Fitting a minibinder to a plant HSF-type domain

A tryptophan side chain offers a broad, oily ring with a single NH group on its edge. One sits among the helices and loops of the site considered here, on an HSF-type DNA-binding domain-containing protein from Brassicaceae.

The target sequence: MDIKSYIKRRYDRFTRTLFEMVDDHSTDAIVSWSESGKSFIVWNESEFCRNFLPSFLLFDEMSPFIRLLRQWGFKKIQSEPWEFSSEYFVRGHPELEPPPEAFEFERPSKEVSARNVERLKEMSAAIRKRQAKKAKKQAKKEAGLHKGERDKSYCMNK

The starting design, a helical minibinder of 93 residues: MSEFRKKLYIIQVYLLAFILGLDPEEELKKLGEEEYEDYIAEKLEEVFKMEMTDEVLLVLEIVQELAEMVEKNIEDNLILDSILVKVYKVISK

Backbone model:
Amino acid sequence: MDIKSYIKRRYDRFTRTLFEMVDDHSTDAIVSWSESGKSFIVWNESEFCRNFLPSFLLFDEMSPFIRLLRQWGFKKIQSEPWEFSSEYFVRGHPELEPPPEAFEFERPSKEVSARNVERLKEMSAAIRKRQAKKAKKQAKKEAGLHKGERDKSYCMNK
Amino acid sequence: MSEFRKKLYIIQVYLLAFILGLDPEEELKKLGEEEYEDYIAEKLEEVFKMEMTDEVLLVLEIVQELAEMVEKNIEDNLILDSILVKVYKVISK
Repeated sequence: MDIKSYIKRRYDRFTRTLFEMVDDHSTDAIVSWSESGKSFIVWNESEFCRNFLPSFLLFDEMSPFIRLLRQWGFKKIQSEPWEFSSEYFVRGHPELEPPPEAFEFERPSKEVSARNVERLKEMSAAIRKRQAKKAKKQAKKEAGLHKGERDKSYCMNK
Repeated sequence: MSEFRKKLYIIQVYLLAFILGLDPEEELKKLGEEEYEDYIAEKLEEVFKMEMTDEVLLVLEIVQELAEMVEKNIEDNLILDSILVKVYKVISK
């Protein structure tokens, strides 16, 4: 699996679908470009969530959509109406591609990060302990098999 | 195991190999599905010995999130897409 190509395809599919939706004049009452073409506006949240979000996402709520936009580098301009912008999402320029630096995500606090590392250490140790126990059982079984064969060789009739 | 759960393990293997300076595709070629968990545990021990730079901590954060999804049998594409944004940033430098 080529993870880099896979991730790029998911991003490209999302933005292409969004671009076509925003660029479609027949849906301007629901979602459209801003006057400048440097942002897009969701005029009718209810219709957008019901009719558009399910067709390219697995949900019908605005909050998860806004979170995904932010992670893909969009900035929220306003919320009544909803307006979002990205340097790489501009009317007339579907070819624009963001560099990885444009993507944003929340990083945990130092305390949360340390706790996550400790959970991973616990998980790793548990798996390694299971591996060691399994290896010990296999070695004992193999030693018992060789011992049994030798004992058969020295068996005497009464 | 499901193809979704397989992806969760594959991303972990990929990221751990990547941060250790190994070739992730070559490492994945060596592994059957039953070997992913043991490989991840082994590579995590090596990563724990590294300097905890922001990049290393990000990889560990992603691995923790994926491991939790495996543990809880979470197969949600929206959650995975959020994680993939982080993965893309790490591997595209």

All structures and binding outcomes here are computed estimates, and none has been measured. Each step makes substitutions in the baseline, the best design so far, and is compared with it. Substituted positions are always the binder's, and the residues they touch are the target's.

Step 1 changes glutamate 42 to serine and leucine 78 to alanine. The glutamate, on binder helix 3, rests against Arg128; the leucine, on helix 5, has no lasting target contact. The predicted effect is positive, and both substitutions enter the baseline. Ser42 only grazes Arg128, while Ala78 meets Leu58. A smaller side chain may let helix 5 settle closer, though either substitution could be responsible.

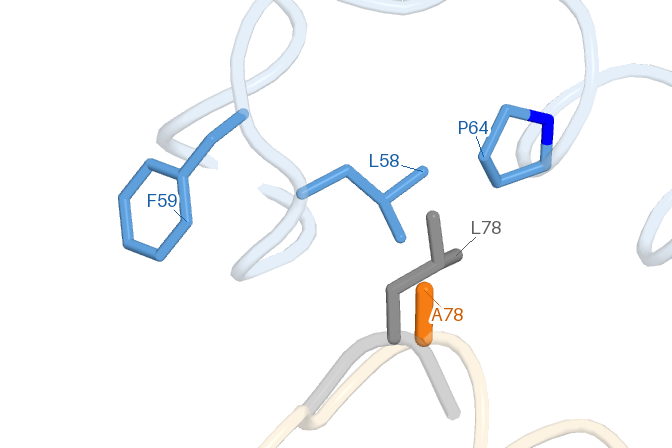
Leucine 78 to alanine near target Leu58, Phe59 and Pro64, with the old side chain gray, the new one orange and target residues blue. Here and below, any dashes link polar atoms that lie close in one sampled model; the description keeps to bonds found in a majority of the models.

Step 2 takes isoleucine 11 to methionine and glutamate 37 to aspartate. Ile11 brushes Ile3, and Glu37 forms a salt bridge with Arg130. The predicted effect is neutral, so the baseline stands. Met11 remains peripheral and Asp37 keeps the bridge, suggesting that a shorter acid suffices.

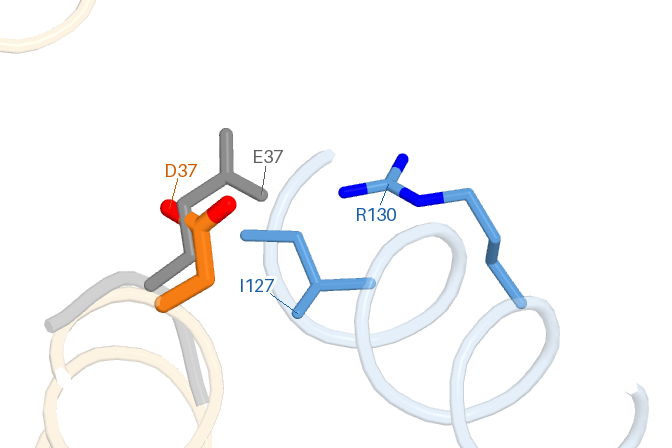
Glutamate 37 to aspartate, beside target Ile127 and Arg130.

Step 3 changes glutamate 61 to aspartate and asparagine 77 to proline. Glu61 pairs with Arg107 and lies against Pro108, while Asn77 skims Arg10. With a neutral predicted effect, neither is kept. Asp61 trades the salt bridge for hydrogen bonds to Ser113 and Asn116, perhaps an even exchange.

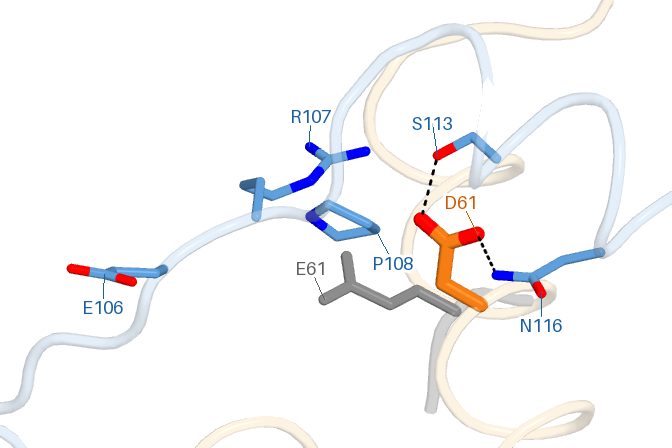
Glutamate 61 to aspartate, among target Arg107, Pro108, Ser113 and Asn116.

Step 4 switches glutamate 25 to aspartate and valine 85 to glutamate. Glu25 sits near the like-charged Asp2, and Val85 nestles against Gln71, Trp72 and Phe103. The predicted effect is strongly negative. Asp25 has no steady contact, and Glu85 hydrogen-bonds to Trp72 but leaves Phe103. That bond probably cannot repay the cost of burying a charge among aromatic rings.

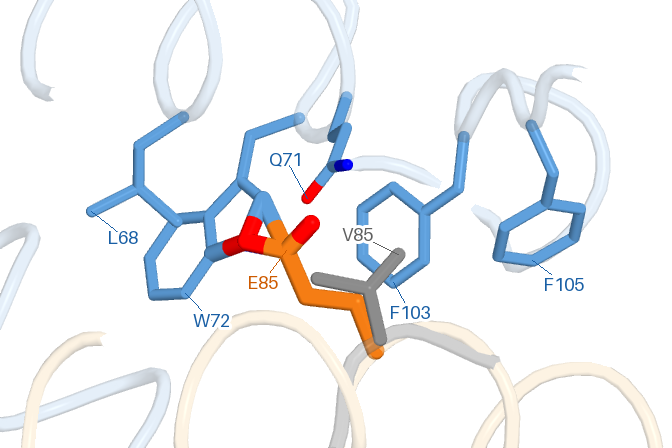
Valine 85 to glutamate, with target Gln71, Trp72, Phe103 and Phe105.

Step 5 changes aspartate 54 to glutamate and isoleucine 79 to lysine. Asp54 just reaches Arg107, and Ile79 has no regular partner. The predicted effect is neutral, and neither is adopted. Lys79 stays unengaged, while Glu54 gains a salt bridge to Arg107, possibly too exposed to water to add much.

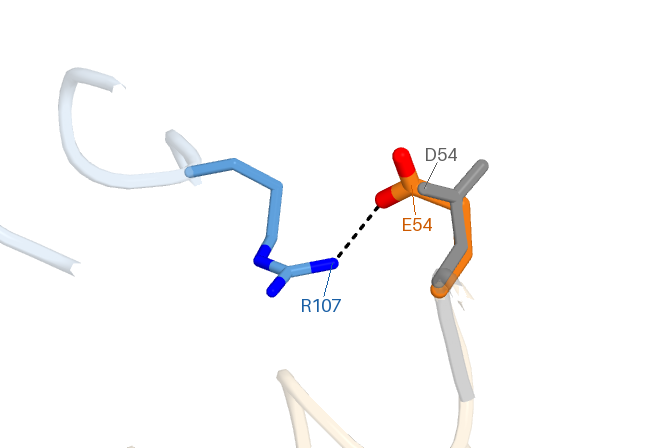
Aspartate 54 to glutamate, beside target Arg107.

Step 6, on binder helix 4, takes leucine 60 to phenylalanine and glutamate 61 to aspartate. Leu60 touches Leu120, and Glu61 meets Arg107 and Pro108. Together they have a positive predicted effect and join the baseline. Phe60 covers both Val117 and Leu120. Asp61 bonds to Ser113 and Asn116, this time keeping the Arg107 bridge. Broader nonpolar contact and a fuller polar network may both contribute.

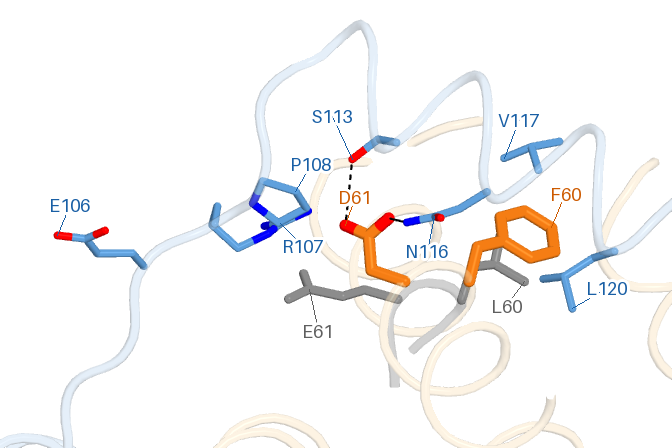
Leucine 60 to phenylalanine and glutamate 61 to aspartate, with target Arg107, Ser113, Asn116, Val117 and Leu120.

Step 7 changes alanine 78 to glutamate and leucine 84 to phenylalanine. Ala78 now lies against Phe59, and Leu84 against Tyr6 and Ile7. Here the predicted effect is negative. Phe84 additionally reaches Met1 and Ile3, but the binder's Lys7 loses Tyr6. The ring may crowd its neighbors, or Glu78's charge may sit poorly against Phe59.

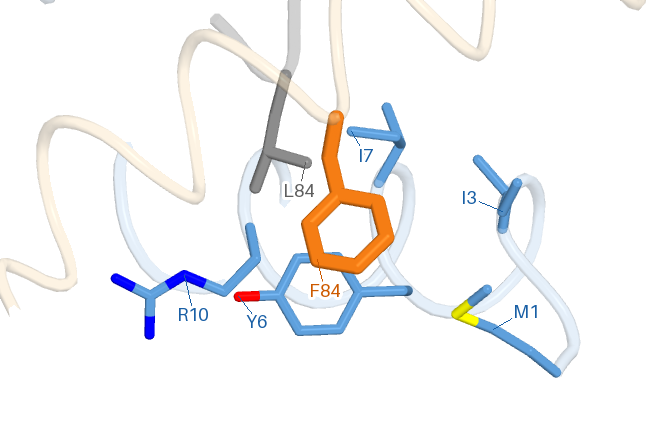
Leucine 84 to phenylalanine, among target Met1, Ile3, Tyr6 and Ile7.

Step 8 takes leucine 80 to tyrosine, where the leucine makes only glancing contact with Tyr6. The predicted effect is positive, and the substitution is carried forward. Tyr80 hydrogen-bonds to Tyr6 and lies against both it and Arg10. A ring with a polar tip seems to suit this partly polar surface, outweighing the loss of the binder's Lys7 bond to Tyr6.

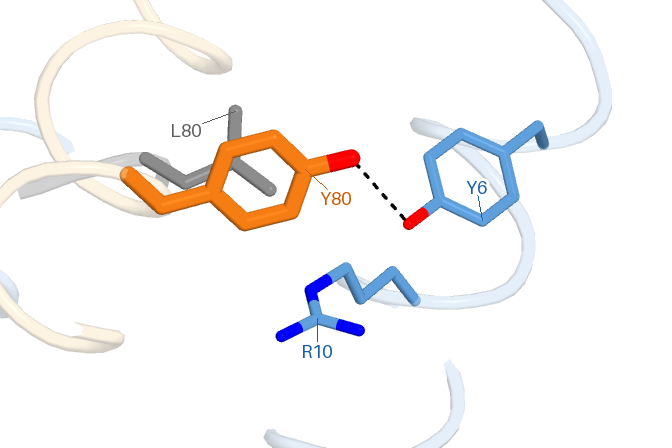
Leucine 80 to tyrosine, beside target Tyr6 and Arg10.

Step 9 changes tyrosine 80 to leucine and tyrosine 88 to tryptophan. Tyr80 holds Tyr6 and Arg10, while Tyr88 sits among Lys4, Ile7, Lys8, Pro100 and Phe103. The pair has a negative predicted effect. Leu80 hardly reaches Tyr6, and Trp88 loses Pro100. Undoing the previous step could explain this alone, leaving tryptophan's role uncertain.

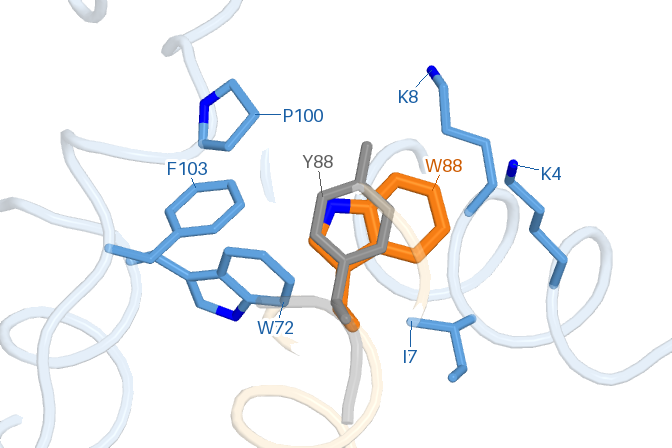
Tyrosine 88 to tryptophan, among target Lys4, Ile7, Lys8, Pro100 and Phe103.

Step 10 switches glutamate 25 to aspartate and aspartate 38 to serine. Glu25 now hydrogen-bonds to the backbone of Met1 and Asp2, and Asp38 to Gln131. The predicted effect is neutral, leaving the baseline unchanged. Those bonds vanish, though Ser38 still touches Gln131. They may be dispensable, or offset by a new bond from the binder's Glu45 to Ser124.

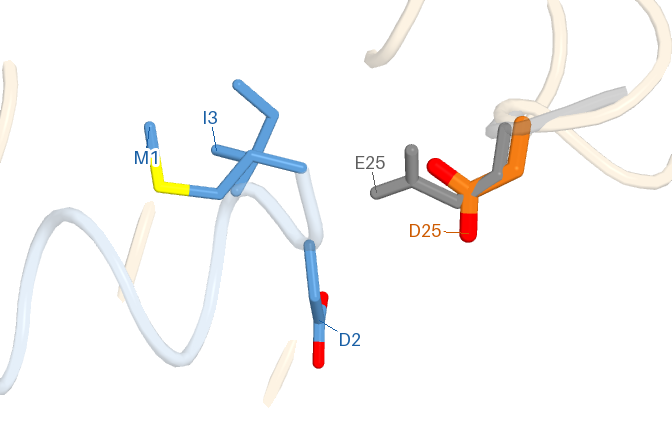
Glutamate 25 to aspartate, near target Met1, Asp2 and Ile3.

Step 11 takes leucine 57 to valine and valine 85 to arginine. The leucine grazes Arg107 and Val117; Val85 contacts Gln71, Trp72 and Phe103. A large negative effect is predicted. Val57 stays marginal, while Arg85 bonds to Gln71 and gives up Phe103, and the binder's Asp61 loses its salt bridge. Alongside step 4, this suggests the aromatic patch tolerates neither charge.

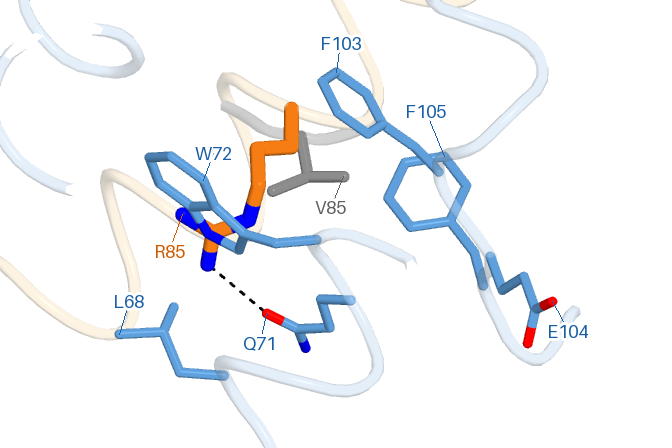
Valine 85 to arginine, with target Gln71, Trp72 and Phe103.

Step 12 changes leucine 44 to glutamate and phenylalanine 48 to histidine. Both originals lean on Leu120, and Phe48 also on Lys121. The predicted effect is negative. The replacements keep those partners, but the binder's Ala41 parts from Ser124 and Arg128. Polar groups probably cover Leu120 less well, unsettling binder helix 3.

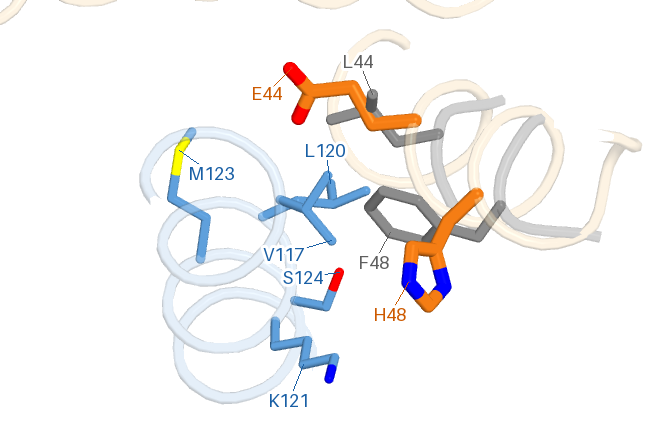
Leucine 44 to glutamate and phenylalanine 48 to histidine, with target Leu120, Lys121 and Ser124.

Step 13 switches glutamate 37 to aspartate and tyrosine 88 to glutamate. Glu37 meets Ile127 and Arg130, and Tyr88 spans from the target's first helix to Pro100 and Phe103. The predicted effect is sharply negative. Asp37 keeps its bridge, but Glu88 turns up at Arg10 and Leu68, implying a shifted binder. Since Asp37 is tolerated in step 2, losing the ring is the likelier cause.

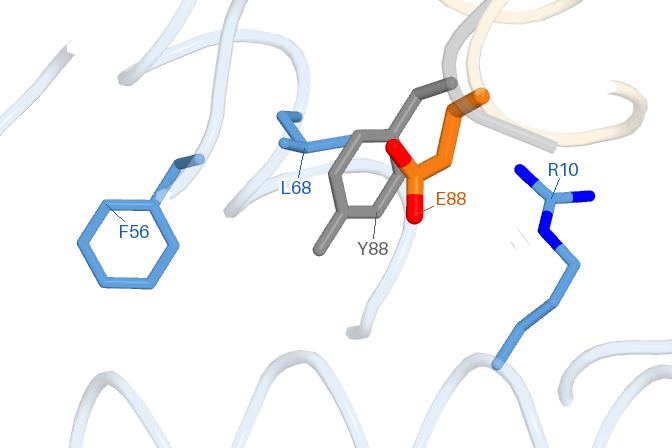
Tyrosine 88 to glutamate, with the old binder laid onto the new pose, near target Arg10, Phe56 and Leu68.

Step 14 takes isoleucine 10 to methionine and phenylalanine 60 to leucine. Ile10 skims Met1 and Ile3, while Phe60 covers Val117 and Leu120. The predicted effect is neutral, so the baseline holds. Met10 only brushes Met1, and Leu60 retains just Leu120, hinting that the ring is not essential to the gain in step 6.

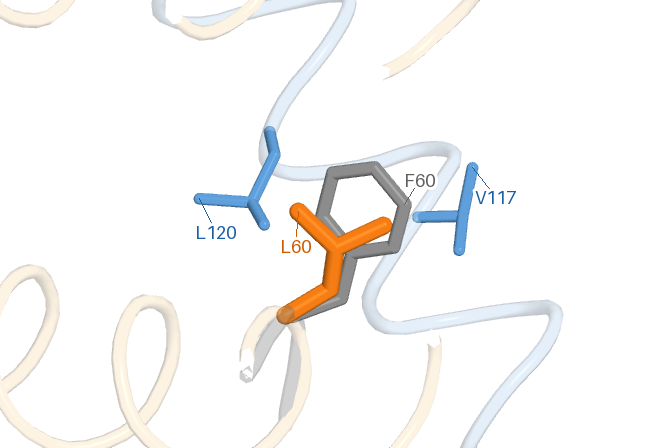
Phenylalanine 60 to leucine, beside target Val117 and Leu120.

Step 15 changes serine 42 to glutamate and valine 85 to isoleucine. Ser42 grazes Arg128, and Val85 occupies the Trp72 patch. The predicted effect comes out neutral, and neither is kept. Glu42 also scarcely meets Arg128, while Ile85 preserves all of valine's partners, presumably because it is similarly branched and nonpolar.

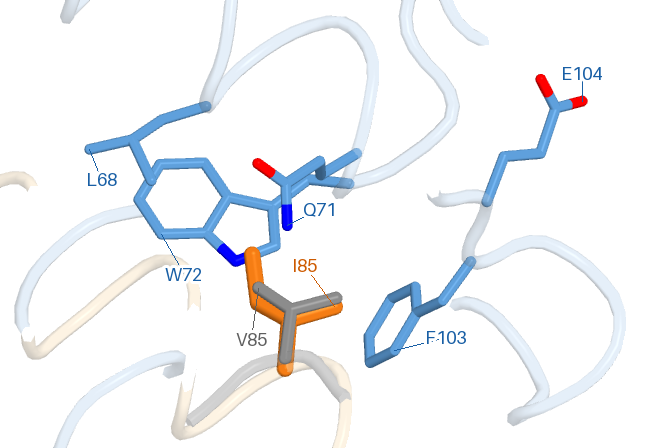
Valine 85 to isoleucine, with target Gln71, Trp72 and Phe103.

Step 16 takes alanine 41 to arginine. The alanine touches Ser124, Ile127 and Arg128, with a backbone hydrogen bond to Ser124. A neutral predicted effect leaves the baseline in place. Arg41 keeps those neighbors but loses the bond and brings like charge near Arg128. A new bond from the binder's Glu45 to Ser124 may compensate.

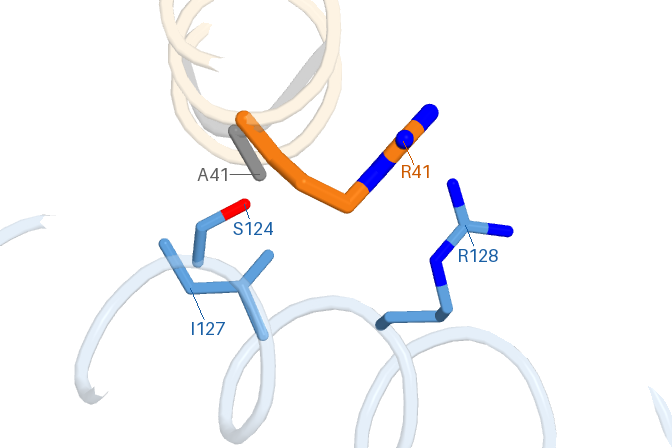
Alanine 41 to arginine, among target Ser124, Ile127 and Arg128.

Step 17 changes aspartate 81 to phenylalanine and tyrosine 88 to tryptophan. Asp81 pairs with Arg10 and touches Leu68; Tyr88's partners include Ile7, Pro100 and Phe103. The predicted effect is negative. Phe81 contacts Arg10, Leu57 and Leu68 but cannot form the salt bridge, and Trp88 again misses Pro100. Either loss could be the cause.

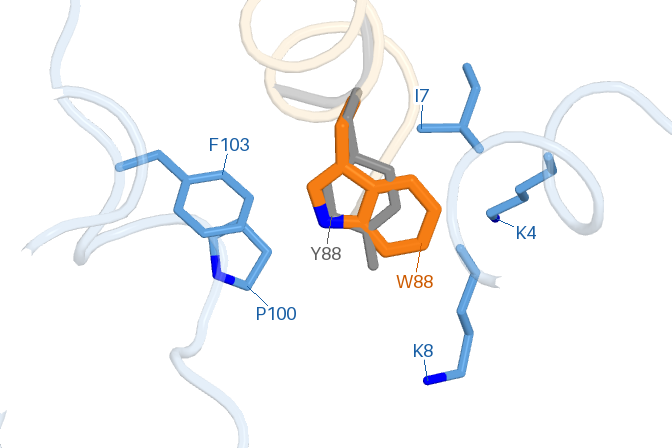
Tyrosine 88 to tryptophan, with target Lys4, Ile7, Lys8, Pro100 and Phe103.

Step 18 switches glutamate 25 to arginine and alanine 67 to phenylalanine. Glu25 bonds to the backbone of Met1 and Asp2, and Ala67 touches Met123. The predicted effect is neutral, and neither is adopted. Arg25 sheds both the bonds and the repulsion from Asp2, which may cancel, while Phe67 finds no partner beyond Met123.

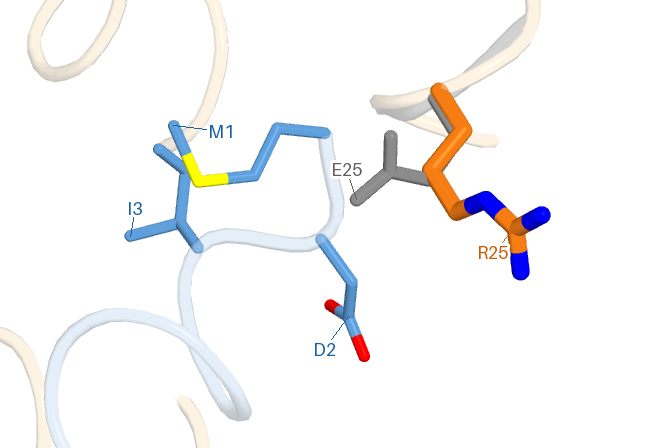
Glutamate 25 to arginine, near target Met1, Asp2 and Ile3.

The best design overall is the baseline from step 8, carrying Ser42, Phe60, Asp61, Ala78 and Tyr80. Relative to the start, their combined predicted effect is strongly positive.

Its sequence: MSEFRKKLYIIQVYLLAFILGLDPEEELKKLGEEEYEDYIASKLEEVFKMEMTDEVLLVFDIVQELAEMVEKNIEDNAIYDSILVKVYKVISK

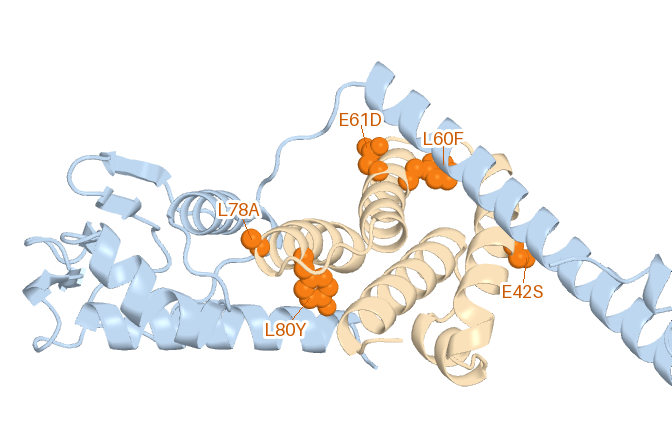
The final complex, with the target pale blue, the binder pale orange and side chains that differ from the start as orange spheres.

Against this target, the predictions favor a binder anchored through helix 5. They favor valine or isoleucine at position 85 against Trp72 and Phe103, tyrosine at 88 between Ile7 and Pro100, and tyrosine at 80 bonding to Tyr6, the only gain traced to a single substitution. Less certainly, they support a small residue at 78 and an acid at 81 facing Arg10. On helices 3 and 4, they favor nonpolar side chains at 44, 48 and 60 around the target's Leu120, with aspartate at 61 reaching Arg107, Ser113 and Asn116.

Binder positions 25, 37, 38, 41, 54 and 67 appear more forgiving. The predictions argue most strongly against either charge at 85 or an acid at 88. They also advise caution with polar groups at 44 and 48, and with larger rings at 81, 84 and 88, each seen only in paired substitutions that lower predicted binding.